An aspartate on a strand of the target, a DUF4384 domain-containing protein from Planktothrix agardhii, meets the starting nanobody through both its backbone and its charged side chain. Elsewhere the site offers nonpolar patches and a cluster of glutamates.

Target: MILITVTQNIFTRFNFKTLNSMTHPQLWNELKTKTTAKNKMGVVLAGNVGHLGMRHKTPNLYLDTVPINSDIWLKINLEQPGHLILLEREPSGVMCCICPSEYAPQFQVKPGETTLPQYPPSPYPVFTATEEGQEQMLAVITPDKPSLHWLEKSQQEALELDHQHLYELLTYVEGRSDSQVFYTEYQVVDVLKTV

Starting nanobody: EVQLVESGGGVVQPGGSLRLSCAASGFIFSYSMMSWVRQAPGKGPEWVSSILGTDGVTLYADSVKGRFTISRDNSKNTLYLQMNSLRPEDTALYYCAKESLRWVSRPTYSSQGTLVTVSS

Here is the predicted structure of the unmutated complex.
């Protein structure tokens, strides 16, 4: 009698505390909470290269809002070399691995400013803002090459991420003390409707 | 809606020049990369040149470097391709494109095309 009651109570507690019940969006949001620095990553209009002189003093003129059909670059600023895993979450909720992928095939990155897409060797010189709504980007940077099996699957074609991919990445980040996590977001808007 | 209308094609002798124009509407032109693409008879599309954003960074296919010049006039929403030292292998239908270059495949907007024929 007593043993059965204790066993049932323990089983109920394990069921309520299991993290395997986290949804795809909940895992994304949990990874976002691991952000280690602000203002290290953001989007700019493509073709707005760095400038000599005083205008370079504000490299953080990252866009909060991007008109639909605009072409953009993603800028990431690193103090140390590392291995970059870049994730994107579309307004629809679809999540993709953008680095490594055909947009950014070299995930070993140097200190300083890195621009995505990596053109060359990527065949794509820009990203285009095509879907109205909130875009979100997460960068995970580690000193050593990440031991995540799905990274090779993403190398040739950007991988659409499922629950298992995010769970593995989150577990990998939580198991380390040397990861950097950067976050940025921007709104894609249709400004021509109002004009 | 995105609209692209090109002009300036024609027949020219080898070594000659032509200038193509493309009028654009339905998007913020100055925020968009614009491209020229060509399709020779019996072949698939070939990217020729692109010009980015407000700073006008230009990109060229190796086959046209030094001979073709892409440019834009953002005040007129117009894209240009100056084609010099034309060769018979440049004969193609030329069209301008607004490419949707997401990390996931998306449709491209393009003009109908203007024929350029390089022959004696």
């Amino acid at each position: 009698m007593i043993l059965i009651t204790v066993t049932q109570n323990i089983f109920t507690r394990f069921n309520f505390k299991t993290l395997n019940s986290m949804t795809h969006p909940q895992l994304w949001n949990e990874l976002k909470t691991k952000t280690t620095a602000k203002n290290k990553m953001g989007v700019v209009l493509a073709g707005n290269v760095g400038h000599l002189g005083m205008r370079h003093k504000t490299p953080n003129l990252y866009l909060d809002t991007v008109p639909i059909n605009s072409d953009i670059w993603l800028k990431i600023n690193l103090e140390q070399p590392g291995h970059l895993i870049l994730l994107e979450r579309e307004p629809s909720g679809v999540m993709c691995c953008i680095c490594p992928s055909e947009y950014a095939p070299q995930f070993q990155v140097k200190p300083g400013e890195t621009t995505l897409p990596q053109y060359p060797p990527s065949p794509y010189p820009v990203f285009t803002a095509t879907e109205e709504g909130q875009e979100q980007m997460l960068a995970v940077i580690t000193p050593d090459k990440p031991s995540l099996h799905w990274l090779e699957k993403s190398q040739q074609e950007a991988l659409e991420l499922d629950h298992q991919h995010l769970y593995e990445l989150l577990t990998y980040v939580e198991g380390r003390s040397d990861s950097q996590v950067f976050y940025t977001e921007y709104q894609v808007v249709d400004v021509l409707k109002t004009v | 809606e995105v609209q692209l209308v090109e002009s300036g094609g024609g027949v020219v002798q080898p070594g000659g020049s032509l200038r193509l124009s493309c009028a654009a509407s339905g998007f913020i032109f100055s925020y968009s990369m614009m491209s020229w693409v060509r399709q020779a008879p019996g072949k698939g599309p070939e990217w020729v040149s692109s010009i980015l954003g407000t700073d006008g960074v230009t990109l060229y296919a190796d086959s046209v470097k030094g001979r073709f010049t892409i440019s834009r006039d953002n005040s007129k929403n117009t894209l240009y391709l100056q084609m010099n030292s034309l060769r018979p292998e440049d004969t193609a239908l030329y069209y301008c494109a607004k490419e949707s270059l997401r990390w996931v495949s998306r449709p491209t907007y393009s003009s109908q095309g203007t024929l350029v024929t390089v022959s004696s």

Numbering is sequential along each chain, with no antibody scheme, making that aspartate Asp71. All structures and outcomes here are predictions, untested by experiment. Each round mutates the binder and compares it with the reference, the best design so far.

## Round 1: positions 33 and 54

What do M33K and T54Q do together? They are predicted to diminish binding and are dropped. The binder's Met33 rests against the target's Asp71, Pro125 and Val126, while its Thr54 only grazes the surface. The variant cannot be placed reliably. Lysine may suit the partly nonpolar patch poorly, but neither mutation is isolated.

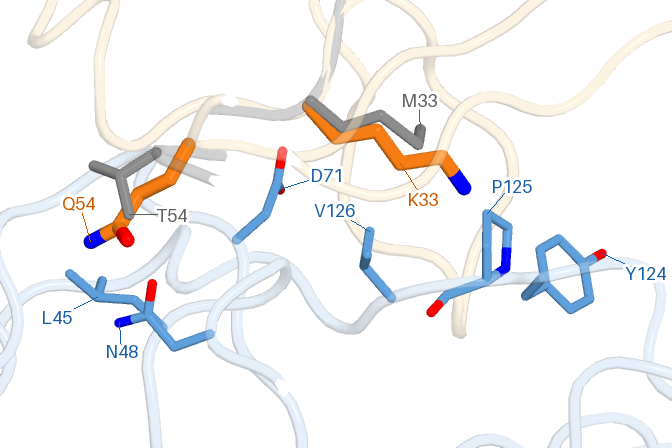
M33K and T54Q overlaid on the reference pose, with old side chains gray, new ones orange and target residues, including Asn48, Asp71 and Val126, blue. Here and below, any dashes link polar atoms that lie close in one sampled model; the discussion ignores those that don't recur across predictions.

## Round 2: positions 100 and 103

How does S100V fare alongside W103S? The pair scores above the reference and is carried forward. The binder's Val100 packs against target Thr130, which serine only brushed. Its Ser103 also touches Thr130, but gives up tryptophan's contacts with the target's Glu88, Ile98, Phe127 and Met137. Valine's packing may outweigh that loss, though the pair cannot settle the credit.

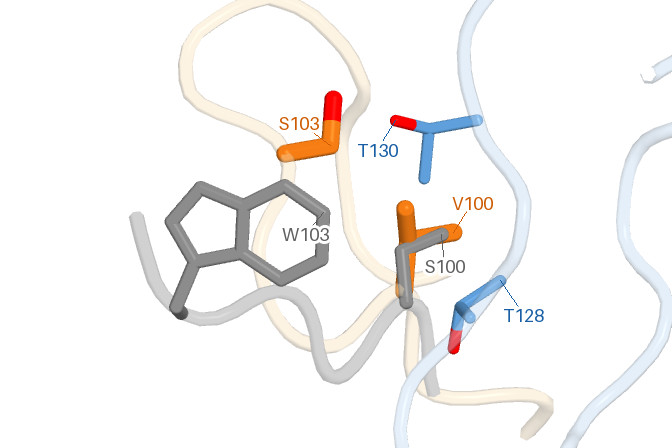
S100V and W103S by target Thr128 and Thr130, with the old binder overlaid on the new pose.

## Round 3: positions 28 and 57

What follows from I28W with V57T? Predicted binding is much weaker, so the reference stands. The binder's Ile28 lies against the target's Pro67 and Val191, whereas its Val57 has no consistent partner. No dependable pose emerges. Tryptophan may be too bulky, but V57T could also contribute.

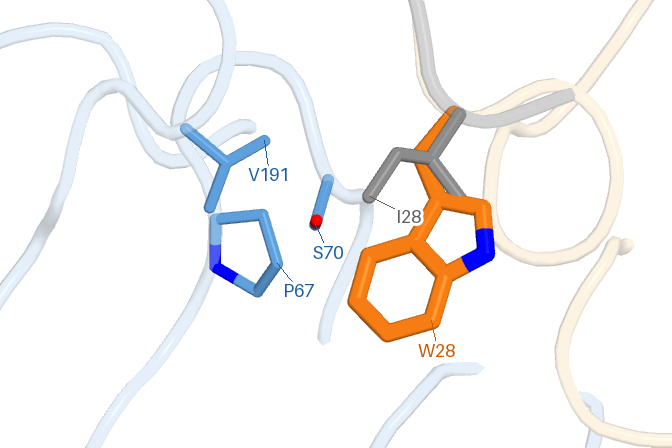
I28W overlaid on the reference pose near target Pro67, Ser70 and Val191.

## Round 4: position 33

And M33D alone? It scores far below the reference and is set aside. The variant's placement is uncertain, but aspartate would bring a negative charge beside target Asp71 and remove methionine's packing against Pro125 and Val126. Together with round 1, this suggests a preference for an uncharged side chain.

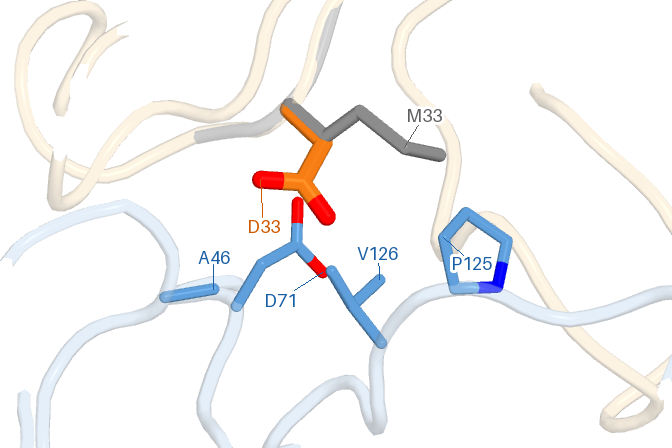
M33D overlaid on the reference pose beside target Asp71, Pro125 and Val126.

## Round 5: position 106

What happens with R106F? It is predicted to diminish binding, and arginine stays. The binder's Arg106 only skims target Thr130 at this stage, and the variant has no trustworthy pose, so the contacts leave this result unexplained.

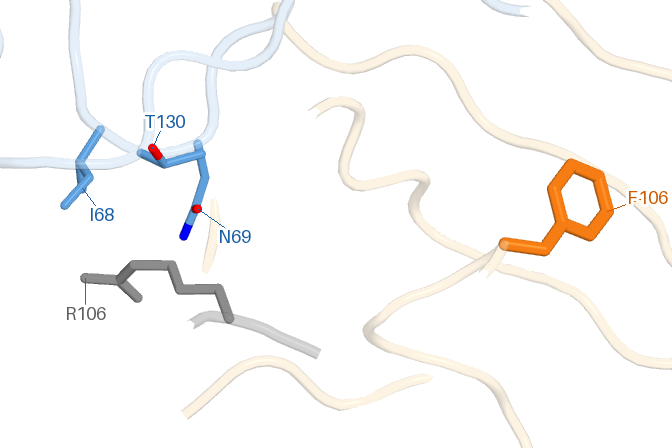
R106F overlaid on the reference pose with target Ile68, Asn69 and Thr130.

## Round 6: position 28

How does I28R compare? Predicted binding is far weaker, so isoleucine remains. With no reliable structure for the variant, the likely explanation is that a long, charged side chain cannot replace isoleucine's compact fit against the target's nonpolar Pro67 and Val191.

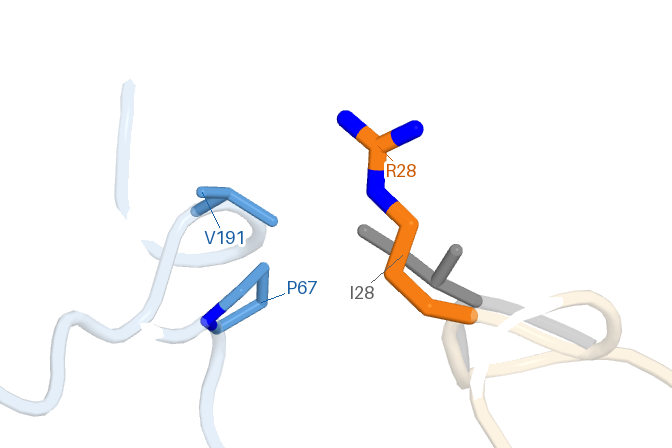
I28R overlaid on the reference pose next to target Pro67 and Val191.

## Round 7: position 101

What does L101R change? The variant scores below the reference and is dropped. The binder's Leu101 touches the target's Tyr124 and Val126, and its backbone hydrogen-bonds to Thr128. Arginine keeps only the Tyr124 contact, suggesting that this surface prefers a branched hydrocarbon.

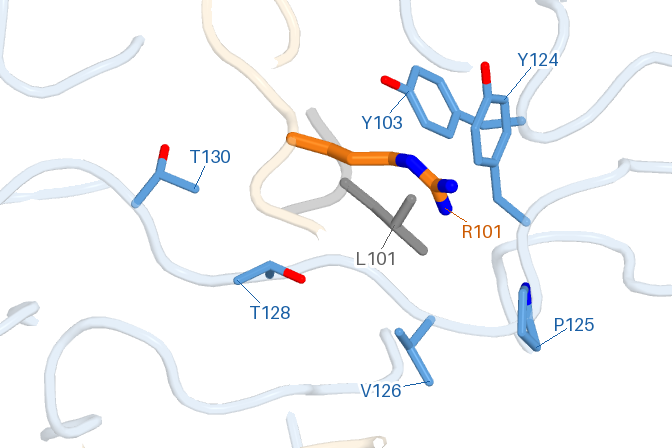
L101R among target Tyr124, Val126 and Thr128.

## Round 8: position 101

What about L101I? It is predicted to boost binding greatly and becomes the reference. Isoleucine keeps leucine's contacts and adds a backbone-to-backbone hydrogen bond with target Thr128. Nearby, binder Arg102 gains contacts with the target's Tyr103 and Thr130, and binder Ser103 hydrogen-bonds to target Glu90. Isoleucine branches close to the backbone and favors extended conformations, which may steady this loop along the target's strand.

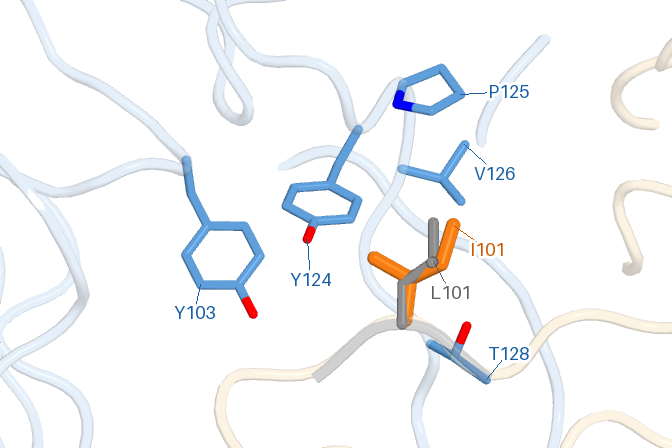
L101I with target Tyr103, Tyr124, Val126 and Thr128.

## Round 9: position 104

Where does V104S rank? It scores about level with the reference, which keeps valine. The binder's Val104 has no lasting target contact here, while serine hydrogen-bonds to target Glu90. That bond may merely repay the cost of taking both groups away from water.

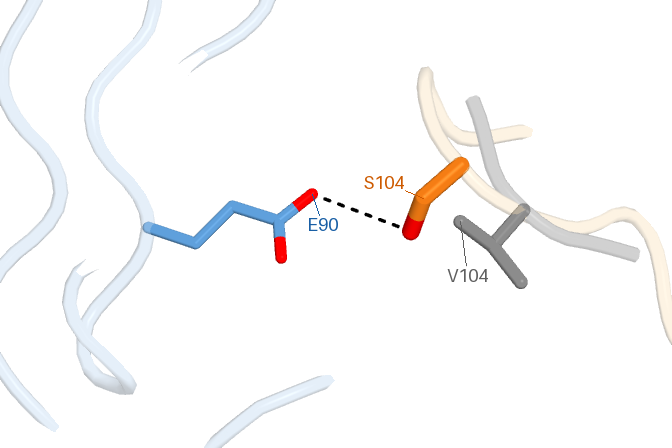
V104S beside target Glu90.

## Round 10: position 53

What is the effect of G53P? Predicted binding is stronger, and proline is kept. The binder's Gly53 scarcely reaches target Ala46, whereas proline sits against both Leu45 and Ala46. Binder Thr54 also gains hydrogen bonds to the target backbone at Gly47 and Asn48. The ring probably helps by adding nonpolar surface and stiffening the loop.

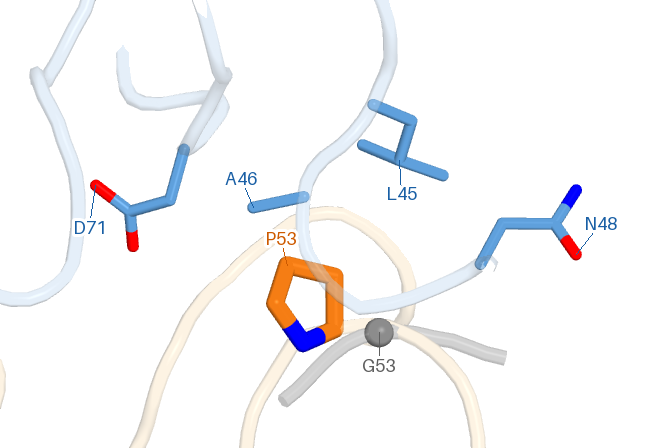
G53P near target Leu45, Ala46, Asn48 and Asp71.

## Round 11: position 98

How does the design respond to K98T? It scores far below the reference, so lysine stays. The binder's Lys98 forms a salt bridge with target Asp71, leans on Asn69 and hydrogen-bonds to that residue's backbone. The variant yields no credible pose. Threonine, short and neutral, presumably lacks the necessary reach and charge.

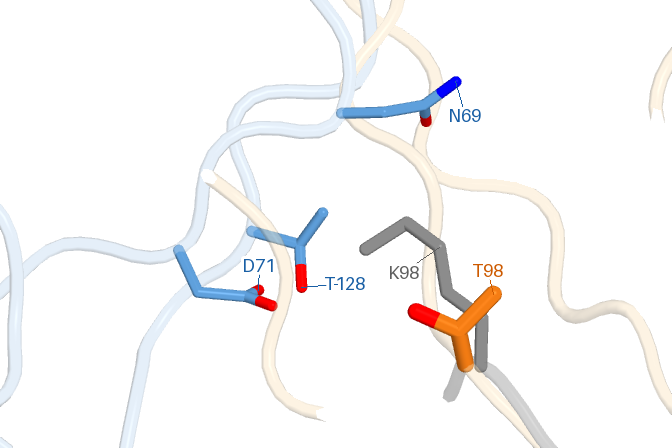
K98T overlaid on the reference pose by target Asn69, Asp71 and Thr128.

## Round 12: position 103

What comes of S103W, a return to the starting residue? It is predicted to boost binding and joins the reference. Serine hydrogen-bonds to the target's Glu88 and Glu90 and touches Cys96. Tryptophan retains these contacts and extends to the target's Ile98, Tyr103, Phe127 and Met137, apparently filling a largely nonpolar pocket. This hints that round 2 improved despite losing tryptophan, although the surrounding sequence has since changed.

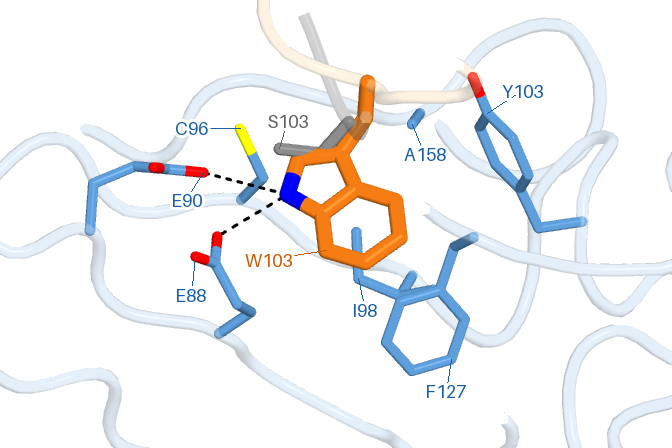
S103W among target Glu88, Glu90, Cys96, Ile98, Tyr103 and Phe127.

## Round 13: positions 28 and 53

What do I28Q and P53N do in combination? Predicted binding is weaker, and neither is kept. The binder's Ile28 contacts the target's Pro67, Val191 and Leu192, but glutamine only brushes Val191. Binder Asn53 trades proline's packing against target Leu45, Ala46 and Asp71 for a hydrogen bond to the Ala46 backbone. Lost packing at either position could be responsible.

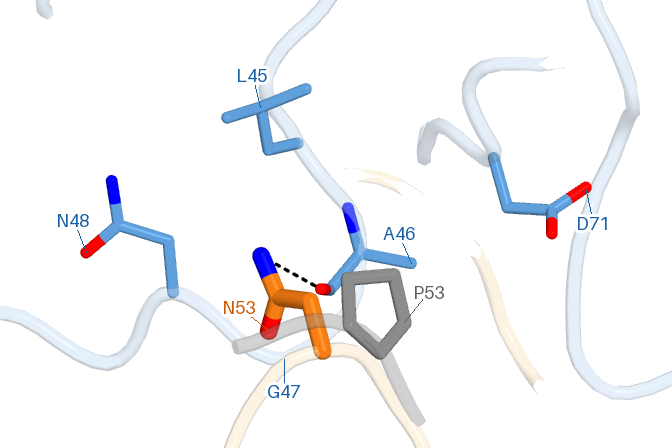
P53N near target Leu45, Ala46 and Asp71.

## Round 14: positions 31 and 103

How does Y31F fare with W103G? The pair scores below the reference and is dropped. Binder Phe31 preserves tyrosine's contacts with the target's Leu45, Pro67, Ser70 and Asp71. Binder Gly103 keeps only a backbone hydrogen bond to target Tyr103. The vacated pocket is the likelier cause, in line with round 12, though Y31F is never tested alone.

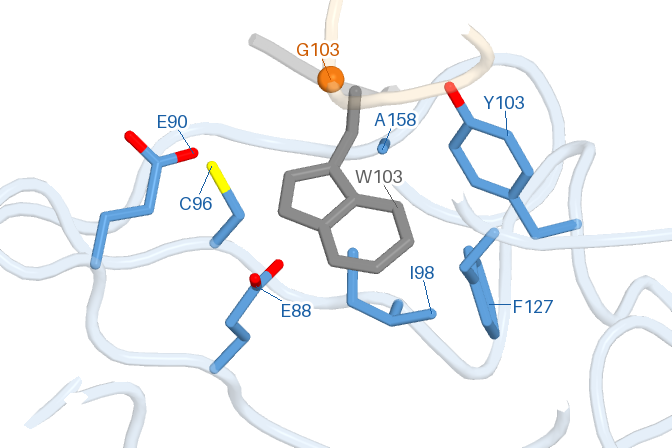
W103G with target Glu88, Ile98, Tyr103 and Phe127.

## Round 15: position 32

What does S32K do? It is predicted to diminish binding sharply, so serine stays. The binder's Ser32 hydrogen-bonds to the backbone of target Asn69. Lysine instead forms a salt bridge with target Asp71, but the pose shifts and binder Lys98 loses its hold on Asn69 and Asp71. The new lysine seems to displace a better-placed partner.

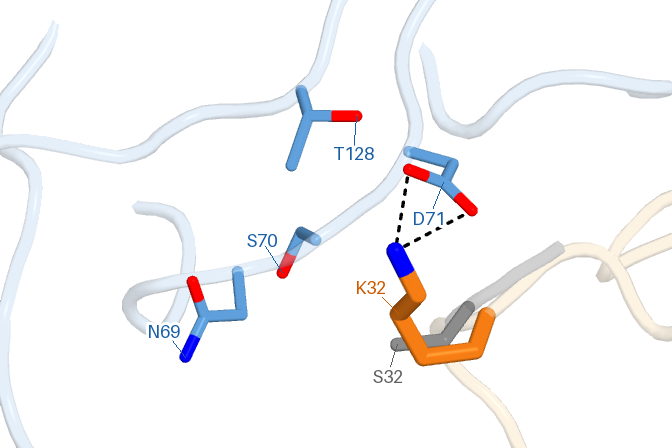
S32K beside target Asn69, Ser70 and Asp71.

## What this target wants

The best design overall comes from round 12. It carries G53P, S100V and L101I, scores far above the start and has a confidently predicted interface.

Final nanobody: EVQLVESGGGVVQPGGSLRLSCAASGFIFSYSMMSWVRQAPGKGPEWVSSILPTDGVTLYADSVKGRFTISRDNSKNTLYLQMNSLRPEDTALYYCAKEVIRWVSRPTYSSQGTLVTVSS

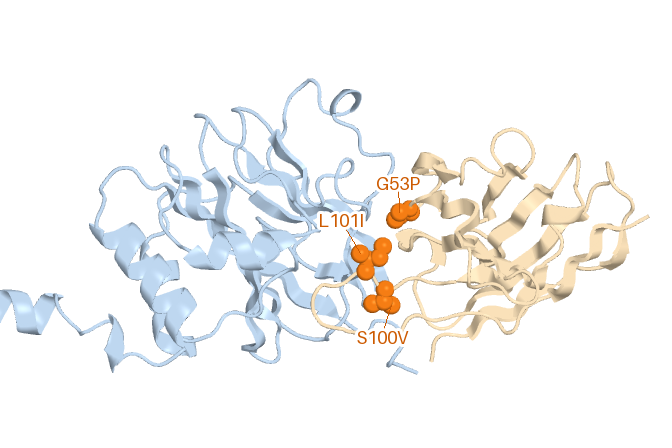
The final complex, with the target pale blue, the binder pale orange and side chains that differ from the start as orange spheres.

Around the target's Asn69 and Asp71, the predictions favor binder Lys98 for the salt bridge, a small Ser32, and backbone hydrogen bonds from Tyr31 and Met33, whose side chains cover neighboring nonpolar residues. They also favor compact hydrophobic residues at binder positions 28 and 53: isoleucine against target Pro67 and Val191, and proline against Leu45 and Ala46.

Along the target's Thr128 strand, binder Ile101 is preferred to leucine or arginine, with Val100 beside it. The binder's Trp103 fills the adjacent pocket, while its Arg102 and Arg106 pair with the target's glutamates.

The predictions disfavor charge at binder positions 28, 33 and 101, a competing lysine at 32, threonine at 98, a small residue at 103 and phenylalanine at 106. A new hydrogen bond or salt bridge is best judged alongside the contacts it displaces.